Reading a nanobody interface with the bleomycin resistance protein

The starting design is a 113-residue nanobody modelled against a bacterial bleomycin resistance protein, lying across a helix and a neighbouring strand. All structures and binding outcomes here come from computation, not experiment.

Target: MTQFLCAEPQLYVQDLDRALHFYTVQLGFSAAFVYGEPPFYTQVVRGGARLNLRHEDEPVIEPTRRERESLITATIALDDADALYAEYTAAGVPFAQALREEPWGARTFLVRDPDGNLLLFAGAGRS

Starting nanobody: DVQLQASGGGSVQAGGSLRLSCVASQNISSFYVMGWYRQVPGSQRERVALISKEGTGYAGSVEGRFTISRDNAKNSIYLQMNNLKPEDSAVYYCRAFGKRSYWGQGTQVTVSS

Modelled complex:
């Protein structure tokens, strides 16, 4: 029987060095590999979260629409959204949405990467 | 292949300072990210401080106390550790990320209360 192990979102970036800095130095992910000559593809990992970063010269989603409609690129599930929010605040991470409680009880915040990708970080509600 | 040599560990009293050094066998300007991780027995290695050409970043537990720096001419990175606490006691590892990860041998830091 085939078991599903995970899904790996693919994010598009215009500058791989800048993206690697953001995801590793600021967001605390670890870079797993770089592929291509010249490099065009990398993976960053933190715990069970895996993100693939692919270089493109042009935006793949219309930038004005992405911002206007808050088109989420990926949701990252957390055991403790409040702790991570404090870490990212101290690191000067640019939030598109500050930490809030959703009607269904989740604690969420949005991070915007340098290419406009929107990452929704979501943890269980506080007791 | 790439060799990373970490040094500068030792024993200090709480509130003291240490400076770790990591020397690479090749030009460090070729790495995307370099930095320091630490590990206590029974735990995973945890990020302490990272540096790239774009800047630096720190784990929250060391922010304001530790400073990472780079000297391209000496192919070295450094970790200045100030106001050390017993919970900073660990083996510290240097890492460089290029086409893959390269790890140095650890250097022990022990902080007595």
């Amino acid at each position: 029987m085939t078991q599903f192990l995970c899904a790996e979102p693919q994010l598009y970036v215009q500058d791989l060095d800048r993206a690697l800095h953001f995801y590793t130095v600021q967001l605390g992910f670890s870079a797993a590999f770089v592929y291509g000559e010249p490099p065009f593809y990398t993976q960053v990992v933190r715990g069970g979260a895996r993100l693939n970063l692919r270089h493109e010269d042009e935006p793949v989603i219309e930038p004005t629409r992405r911002e206007r409609e808050s088109l989420i690129t990926a949701t990252i599930a957390l055991d403790d959204a409040d702790a991570l929010y404090a870490e990212y605040t101290a690191a000067g991470v640019p939030f598109a949405q500050a930490l809030r409680e959703e009607p269904w009880g989740a604690r969420t915040f949005l991070v915007r990467d340098p290419d406009g990708n929107l990452l929704l970080f979501a943890g269980a509600g506080r007791s | 292949d790439v060799q990373l040599q970490a040094s500068g560990g030792g024993s200090v009293q709480a509130g003291g300072s240490l400076r770790l050094s990591c020397v690479a066998s090749q030009n460090i300007s070729s790495f995307y990210v370099m930095g320091w991780y630490r590990q206590v027995p029974g735990s995973q290695r945890e990020r302490v401080a990272l540096i790239s050409k774009e800047g630096t970043g720190y784990a929250g537990s060391v922010e304001g106390r530790f400073t990472i720096s780079r000297d391209n001419a000496k192919n070295s990175i450094y970790l200045q550790m100030n106001n050390l606490k017993p919970e900073d006691s660990a083996v510290y590892y240097c890492r460089a990320f290029g086409k893959r990860s390269y790890w140095g041998q650890g250097t022990q830091v022990t902080v007595s209360s």

Numbering is sequential along each chain, without an antibody scheme. The binder's CDR2 covers the target helix from Asp17 to Val25, CDR3 follows the target strand from Ser30 to Val34 and reaches Glu37 in the loop beyond, and CDR1 bridges helix and strand. Binder framework residue Arg47 pairs with target Glu87, though it also sits near the like charge of target Arg46. Each trial modifies the best design so far, the incumbent, and every change names a binder residue.

Trial 1 makes p.Glu54Tyr in CDR2, where the glutamate rests against target His21. With this change, the binder is predicted to hold the target much more firmly, and the variant becomes the incumbent. The tyrosine keeps His21 and also lies against target Asp17 and Arg18. A broad ring probably covers this helix face better, and it removes a negative charge near Asp17.

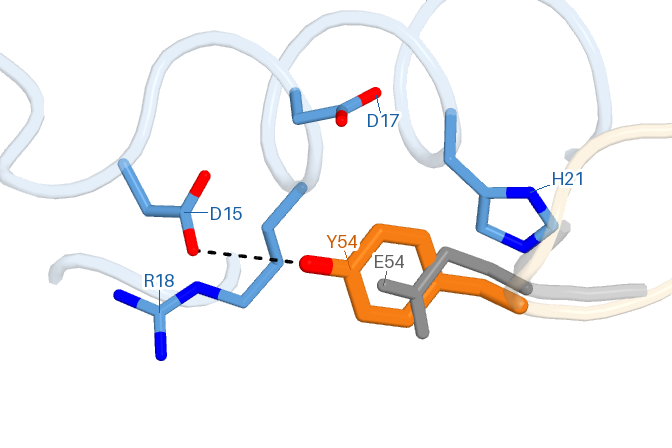
The p.Glu54Tyr site with target Asp17, Arg18 and His21, showing the old side chain in gray, the new in orange and target residues in blue. Dashes in these pictures mark polar contacts in a single prediction; only those that persist from model to model count as bonds in the text.

Trial 2 combines p.Leu50Ile in CDR2 with p.Phe97Tyr in CDR3. The leucine contacts target Thr24 and Val25, while the phenylalanine nestles against target Leu20 and the strand from Ala31 to Val34. In the modelled complex, the variant binds far less favorably than the incumbent. It cannot be placed reliably on the target. Earlier branching at position 50 or a hydroxyl at 97 could each upset a close nonpolar fit.

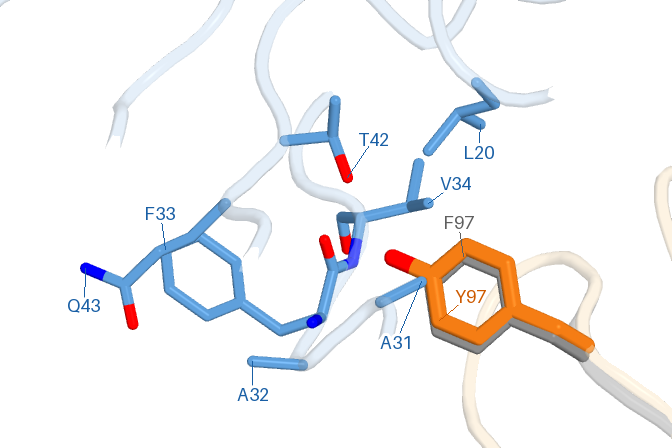
The p.Phe97Tyr change, overlaid on the earlier pose, with target Leu20 and Ala31 to Val34.

Trial 3 pairs p.Leu50Tyr with p.Lys53Ser, both in CDR2. The leucine sits on target Thr24 and Val25, and the lysine forms a salt bridge with target Asp17. Together, the changes sharply decrease predicted affinity. No dependable binding arrangement emerges. The ring may crowd the helix, and serine cannot replace the charge pair, but the two effects are not separable here.

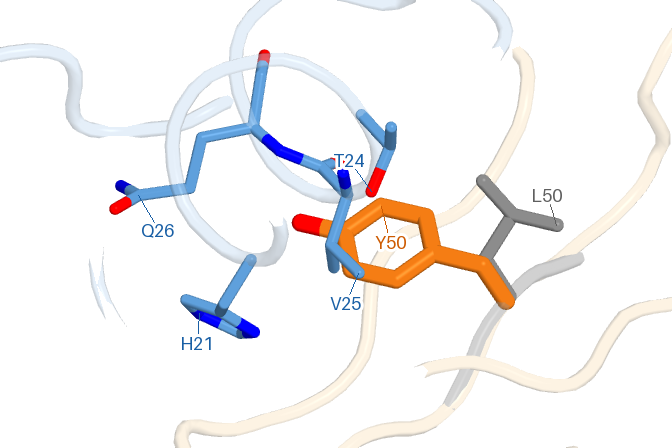
The p.Leu50Tyr change, overlaid on the earlier pose, with target His21, Thr24 and Val25.

Trial 4 introduces p.Tyr54Gln and p.Gly98Ile. The tyrosine covers target Asp17, Arg18 and His21, and the CDR3 glycine just grazes target Val34. The predicted result is a large regression from the incumbent. The binder's position becomes uncertain. Giving up the ring plausibly undoes the earlier gain, while isoleucine may also keep CDR3 from approaching the strand.

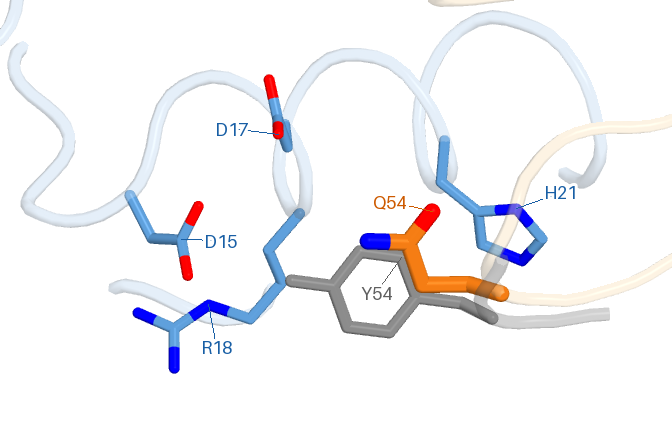
The p.Tyr54Gln site with target Asp17, Arg18 and His21.

Trial 5 makes p.Ser30Thr in CDR1, at a serine with no persistent target contact. Set against the incumbent, the variant's predicted binding is essentially indistinguishable, and the change is not kept. Threonine also stays clear of the target, so its extra methyl group presumably has little to act on.

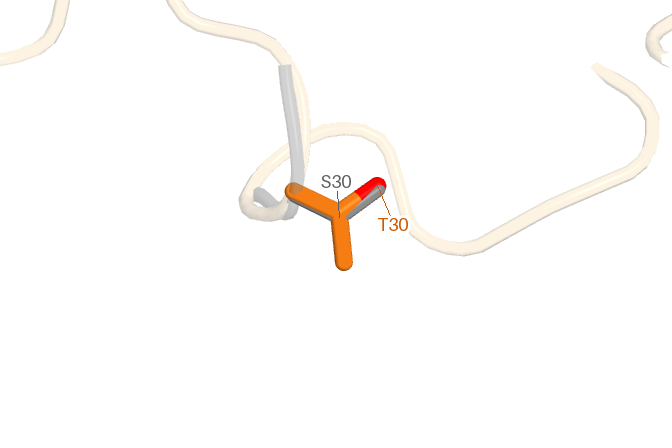
The binder's p.Ser30Thr site, with no target residue near enough to draw.

Trial 6 makes p.Arg95Trp in CDR3. The arginine hydrogen-bonds to target Ser30 and the backbone of target Ala31. With tryptophan, the binder is expected to hold the target less firmly. Those bonds disappear, and the ring only brushes Ala31. It seems to bring rigid bulk without useful packing in return.

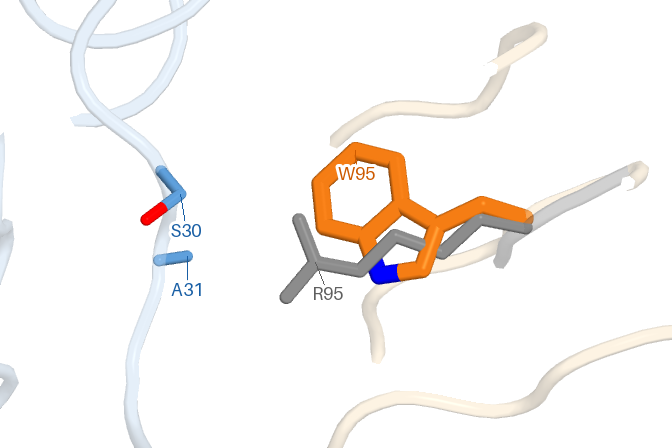
The p.Arg95Trp site with target Ser30 and Ala31.

Trial 7 makes p.Ser29Leu, at another CDR1 serine that does not consistently reach the target. In the computed complex, the variant binds less favorably than the incumbent. Leucine makes no lasting contact either, so the contacts do not explain the loss.

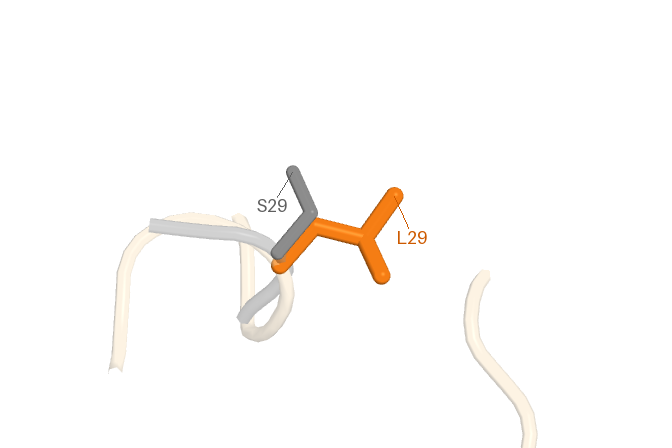
The p.Ser29Leu site, with no target residue within drawing range.

Trial 8 joins p.Leu50Asn to p.Lys99His. The leucine lies against target Thr24 and Val25, and the CDR3 lysine pairs with target Glu37. The two changes decrease predicted affinity. Asparagine retains only Val25, and histidine gives up the salt bridge for glancing contact with target Phe33 and Val34. Binder Arg47 also shifts, leaving target Gly28 and Arg46 and hydrogen-bonding to the Val25 backbone. That apparently fails to offset the reduced nonpolar contact and lost charge pair.

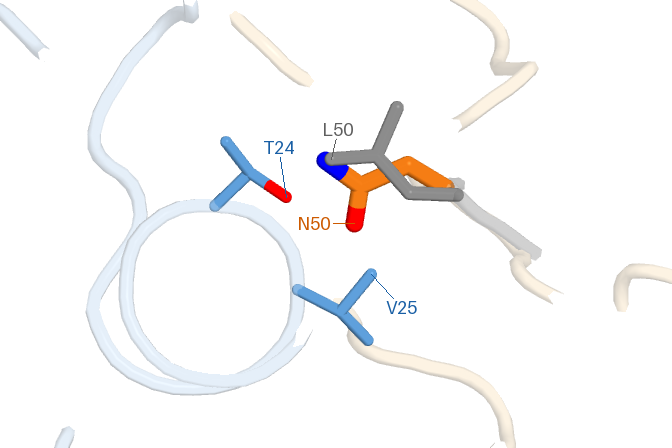
The p.Leu50Asn site with target Thr24 and Val25.

Trial 9 makes p.Tyr32Val in CDR1, where the tyrosine spans target Asp17, Leu20 and Val34. The prediction is a steep step back from the incumbent. The model no longer settles on a trustworthy complex. Since this change comes alone, the position clearly matters, most likely because valine is too short to bridge helix and strand.

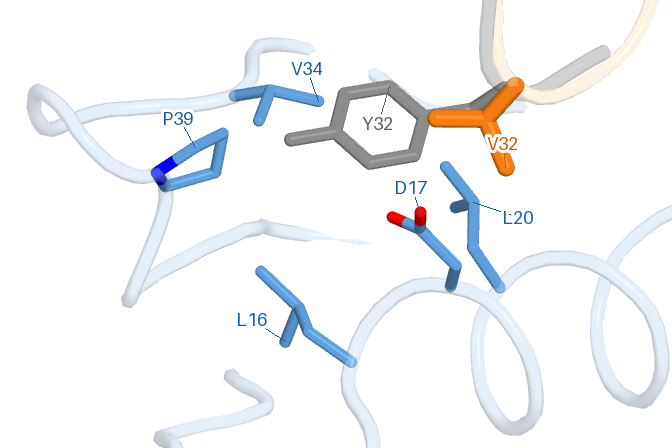
The p.Tyr32Val site with target Asp17, Leu20 and Val34.

Trial 10 combines p.Lys53Tyr and p.Phe97Tyr. The lysine pairs with target Asp17, and the phenylalanine contacts target Leu20 and Ala31 to Val34. Against the incumbent, predicted binding is far inferior. Binder Tyr53 finds no stable partner, while Tyr97 shifts to target Thr24, Ser30 and Ala31, hydrogen-bonding to Ser30. Binder Lys99 gains a backbone bond with target Val34, but binder Arg95 loses its bond to Ala31 and Arg47 leaves target Gly28. The missing salt bridge and the displaced ring could both contribute.

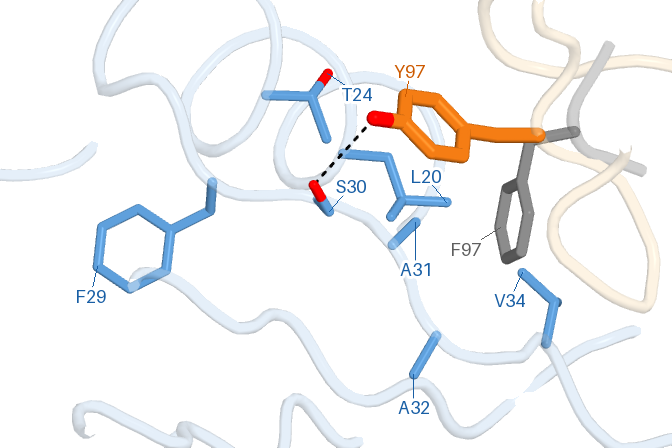
The p.Phe97Tyr site with target Leu20, Thr24, Ser30, Ala31 and Val34.

Trial 11 brings p.Val33Leu in CDR1 together with p.Gly57Ser in CDR2. The valine lightly touches target Leu20, Thr24 and Val25, and the glycine skims Val25. With both changes, the binder is predicted to hold the target much less firmly. Its placement is unreliable. Both residues grow beside the helix, so crowding is a plausible cause.

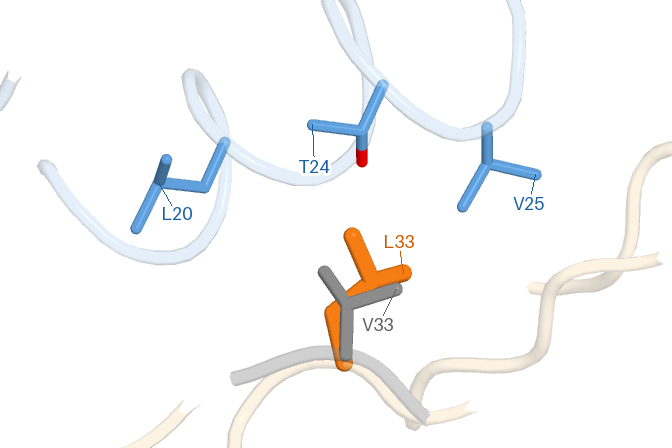
The p.Val33Leu change, overlaid on the earlier pose, with target Leu20, Thr24 and Val25.

Trial 12 makes p.Thr56Ser in CDR2 and p.Lys99Arg in CDR3. The threonine grazes target His21 and Val25, and the lysine pairs with target Glu37. In the modelled complex, the variant binds more favorably than the incumbent, and both changes carry forward. Serine keeps only a faint Val25 contact. Arginine preserves the salt bridge, hydrogen-bonds to the target Gly36 backbone and rests against target Pro39, while its own backbone bonds with target Val34. Its broad guanidinium group looks well suited to this loop, although neither change is tested alone.

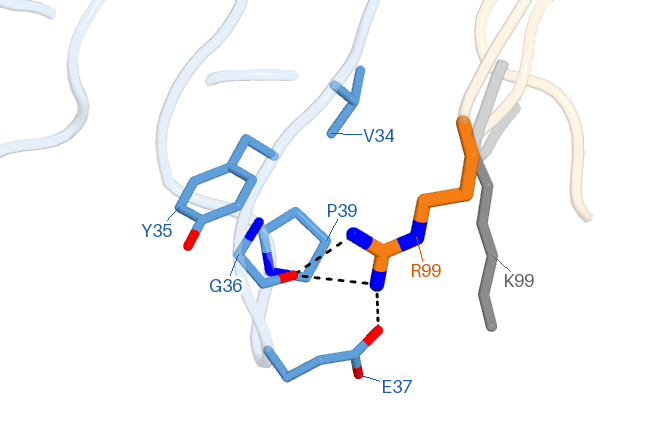
The p.Lys99Arg site with target Val34, Gly36, Glu37 and Pro39.

Trial 13 introduces p.Ile51Tyr and p.Lys53Tyr in CDR2. The isoleucine has marginal contact with target Val25, and the lysine pairs with target Asp17. These changes greatly decrease expected affinity. No convincing complex is obtained. The salt bridge is again forfeited, and a ring at position 51 might also distort the loop.

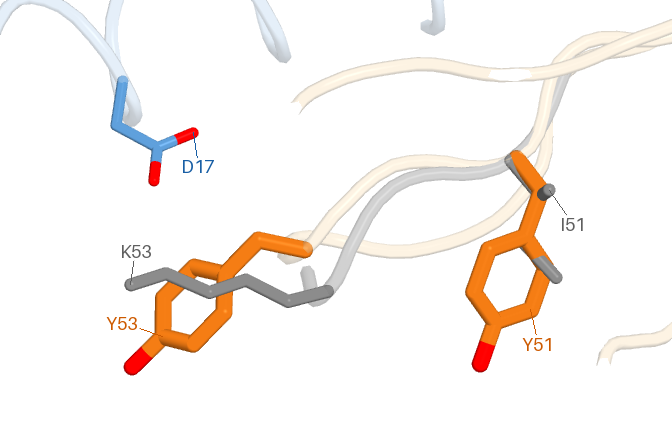
The p.Lys53Tyr and p.Ile51Tyr changes, overlaid on the earlier pose, with target Asp17.

Trial 14 makes p.Phe97Met, replacing the ring that meets target Leu20 and Ala31 to Val34. The computed outcome is a regression from the incumbent. Methionine reaches only target Ser30 and Ala31, and binder Arg95 loses its bond to Ala31, although binder Val33 and Lys53 gain packing against target Thr24 and Asp17, respectively. A flexible chain probably fills this site less well than a flat, nonpolar ring.

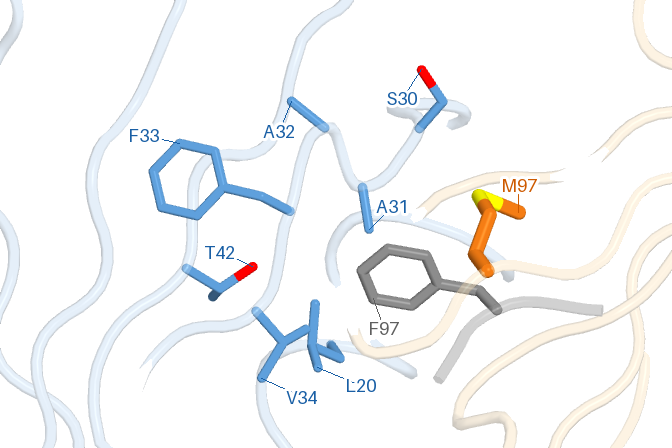
The p.Phe97Met site with target Leu20 and Ser30 to Val34.

Trial 15 makes p.Gly57Tyr, at the glycine that skims target Val25. Compared with the incumbent, the variant's predicted binding is far inferior. The binder cannot be positioned with any certainty. As the serine variant also suggested, there may be little room for a side chain here, or the loop may need glycine's backbone freedom.

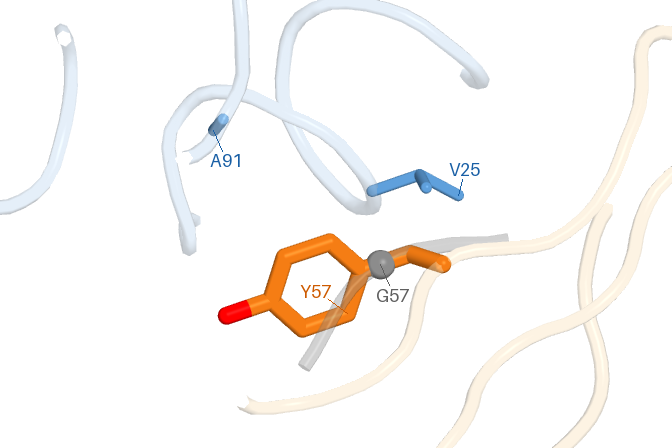
The p.Gly57Tyr site with target Val25 and Ala91.

Trial 16 combines p.Tyr32Arg and p.Val33Pro in CDR1. The tyrosine spans target Asp17, Leu20 and Val34, and the valine lightly meets target Leu20, Thr24 and Val25. So altered, the binder is expected to hold the target far less firmly. The modelled arrangement is again doubtful. Arginine puts a charge where a ring met nonpolar residues, and proline constrains the backbone, so either could be responsible.

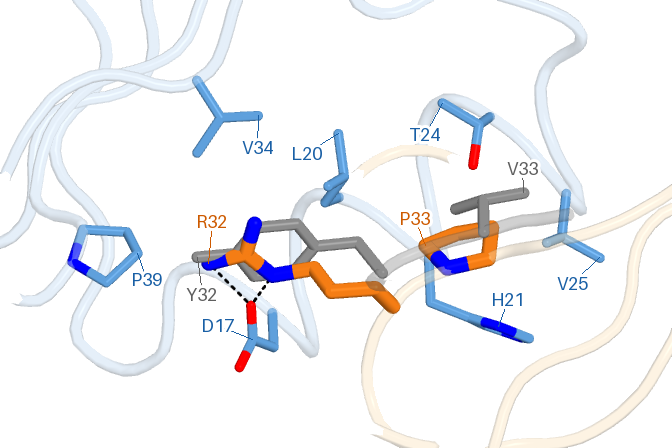
The p.Tyr32Arg and p.Val33Pro sites with target Asp17, Leu20, Thr24, Val25 and Val34.

Trial 17 pairs p.Ser52Asp in CDR2 with p.Arg95Val in CDR3. The serine touches and hydrogen-bonds to target His21, and the arginine bonds to target Ser30 and the Ala31 backbone. In the computed complex, the variant binds more favorably than the incumbent and replaces it. Aspartate keeps the His21 bond and adds contact with target Val25, while valine does not regularly touch the target. Binder Tyr32 gains target Pro39, binder Val33 settles against target Thr24, and binder Phe97 trades target Leu20 and Ala32 for Ser30. Binder Arg47 leaves target Gly28. A carboxylate may suit the histidine better, and a small residue at 95 may allow a reseating that tryptophan did not. Neither change can take sole credit, but the arginine's hydrogen bonds appear dispensable in this combination.

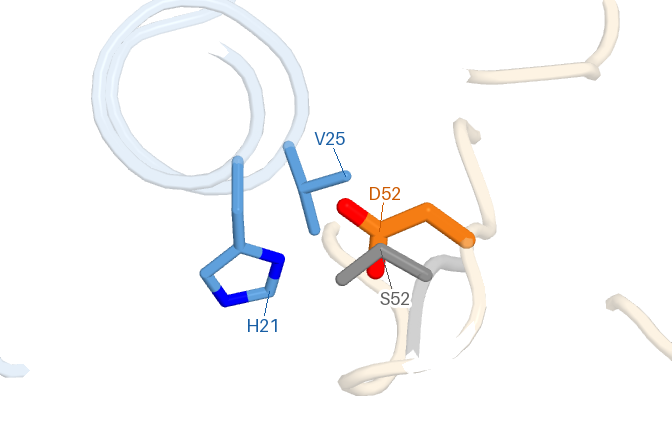
The p.Ser52Asp site with target His21 and Val25.

This variant is the best overall, carrying p.Ser52Asp, p.Glu54Tyr, p.Thr56Ser, p.Arg95Val and p.Lys99Arg. Its interface is modelled with confidence, and its predicted binding is far better than the starting design's.

Final nanobody: DVQLQASGGGSVQAGGSLRLSCVASQNISSFYVMGWYRQVPGSQRERVALIDKYGSGYAGSVEGRFTISRDNAKNSIYLQMNNLKPEDSAVYYCVAFGRRSYWGQGTQVTVSS

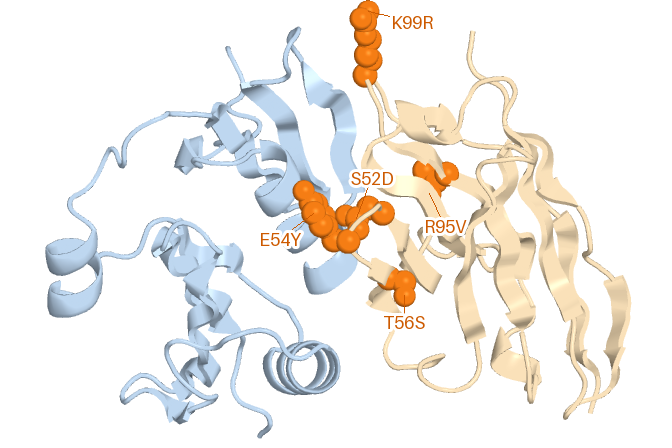
The final complex, with the target pale blue, the binder pale orange and side chains differing from the start as orange spheres.

Along the target helix, the predictions favor a tyrosine at binder position 54 over target Asp17 and His21, a positive charge at 53 for Asp17, and a hydrogen-bonding partner at 52 for His21. Target Thr24 and Val25 appear to suit modest nonpolar side chains, supplied by binder Leu50 and Val33. The support for positions 33, 50, 52 and 53 comes only from paired changes.

Toward the strand, the predictions favor binder Tyr32 against target Leu20, Val34 and Pro39, and binder Phe97 against target Thr24, Ser30 and Ala31. Binder Gly98 and Arg99 make backbone hydrogen bonds with target Val34, and binder Ser101 bonds to the backbone of target Ala31 and Ala32. Salt bridges from binder Arg99 to target Glu37 and from binder Arg47 to target Glu87 complete the interface.

The predictions weigh against replacing the rings at binder positions 32 and 97, giving up the positive charges at 53 and 99, enlarging Gly57, or placing tryptophan at 95 or leucine at 29. They favor aromatic cover where the surface is broad, small residues where the fit looks close, and basic side chains facing the target's carboxylates.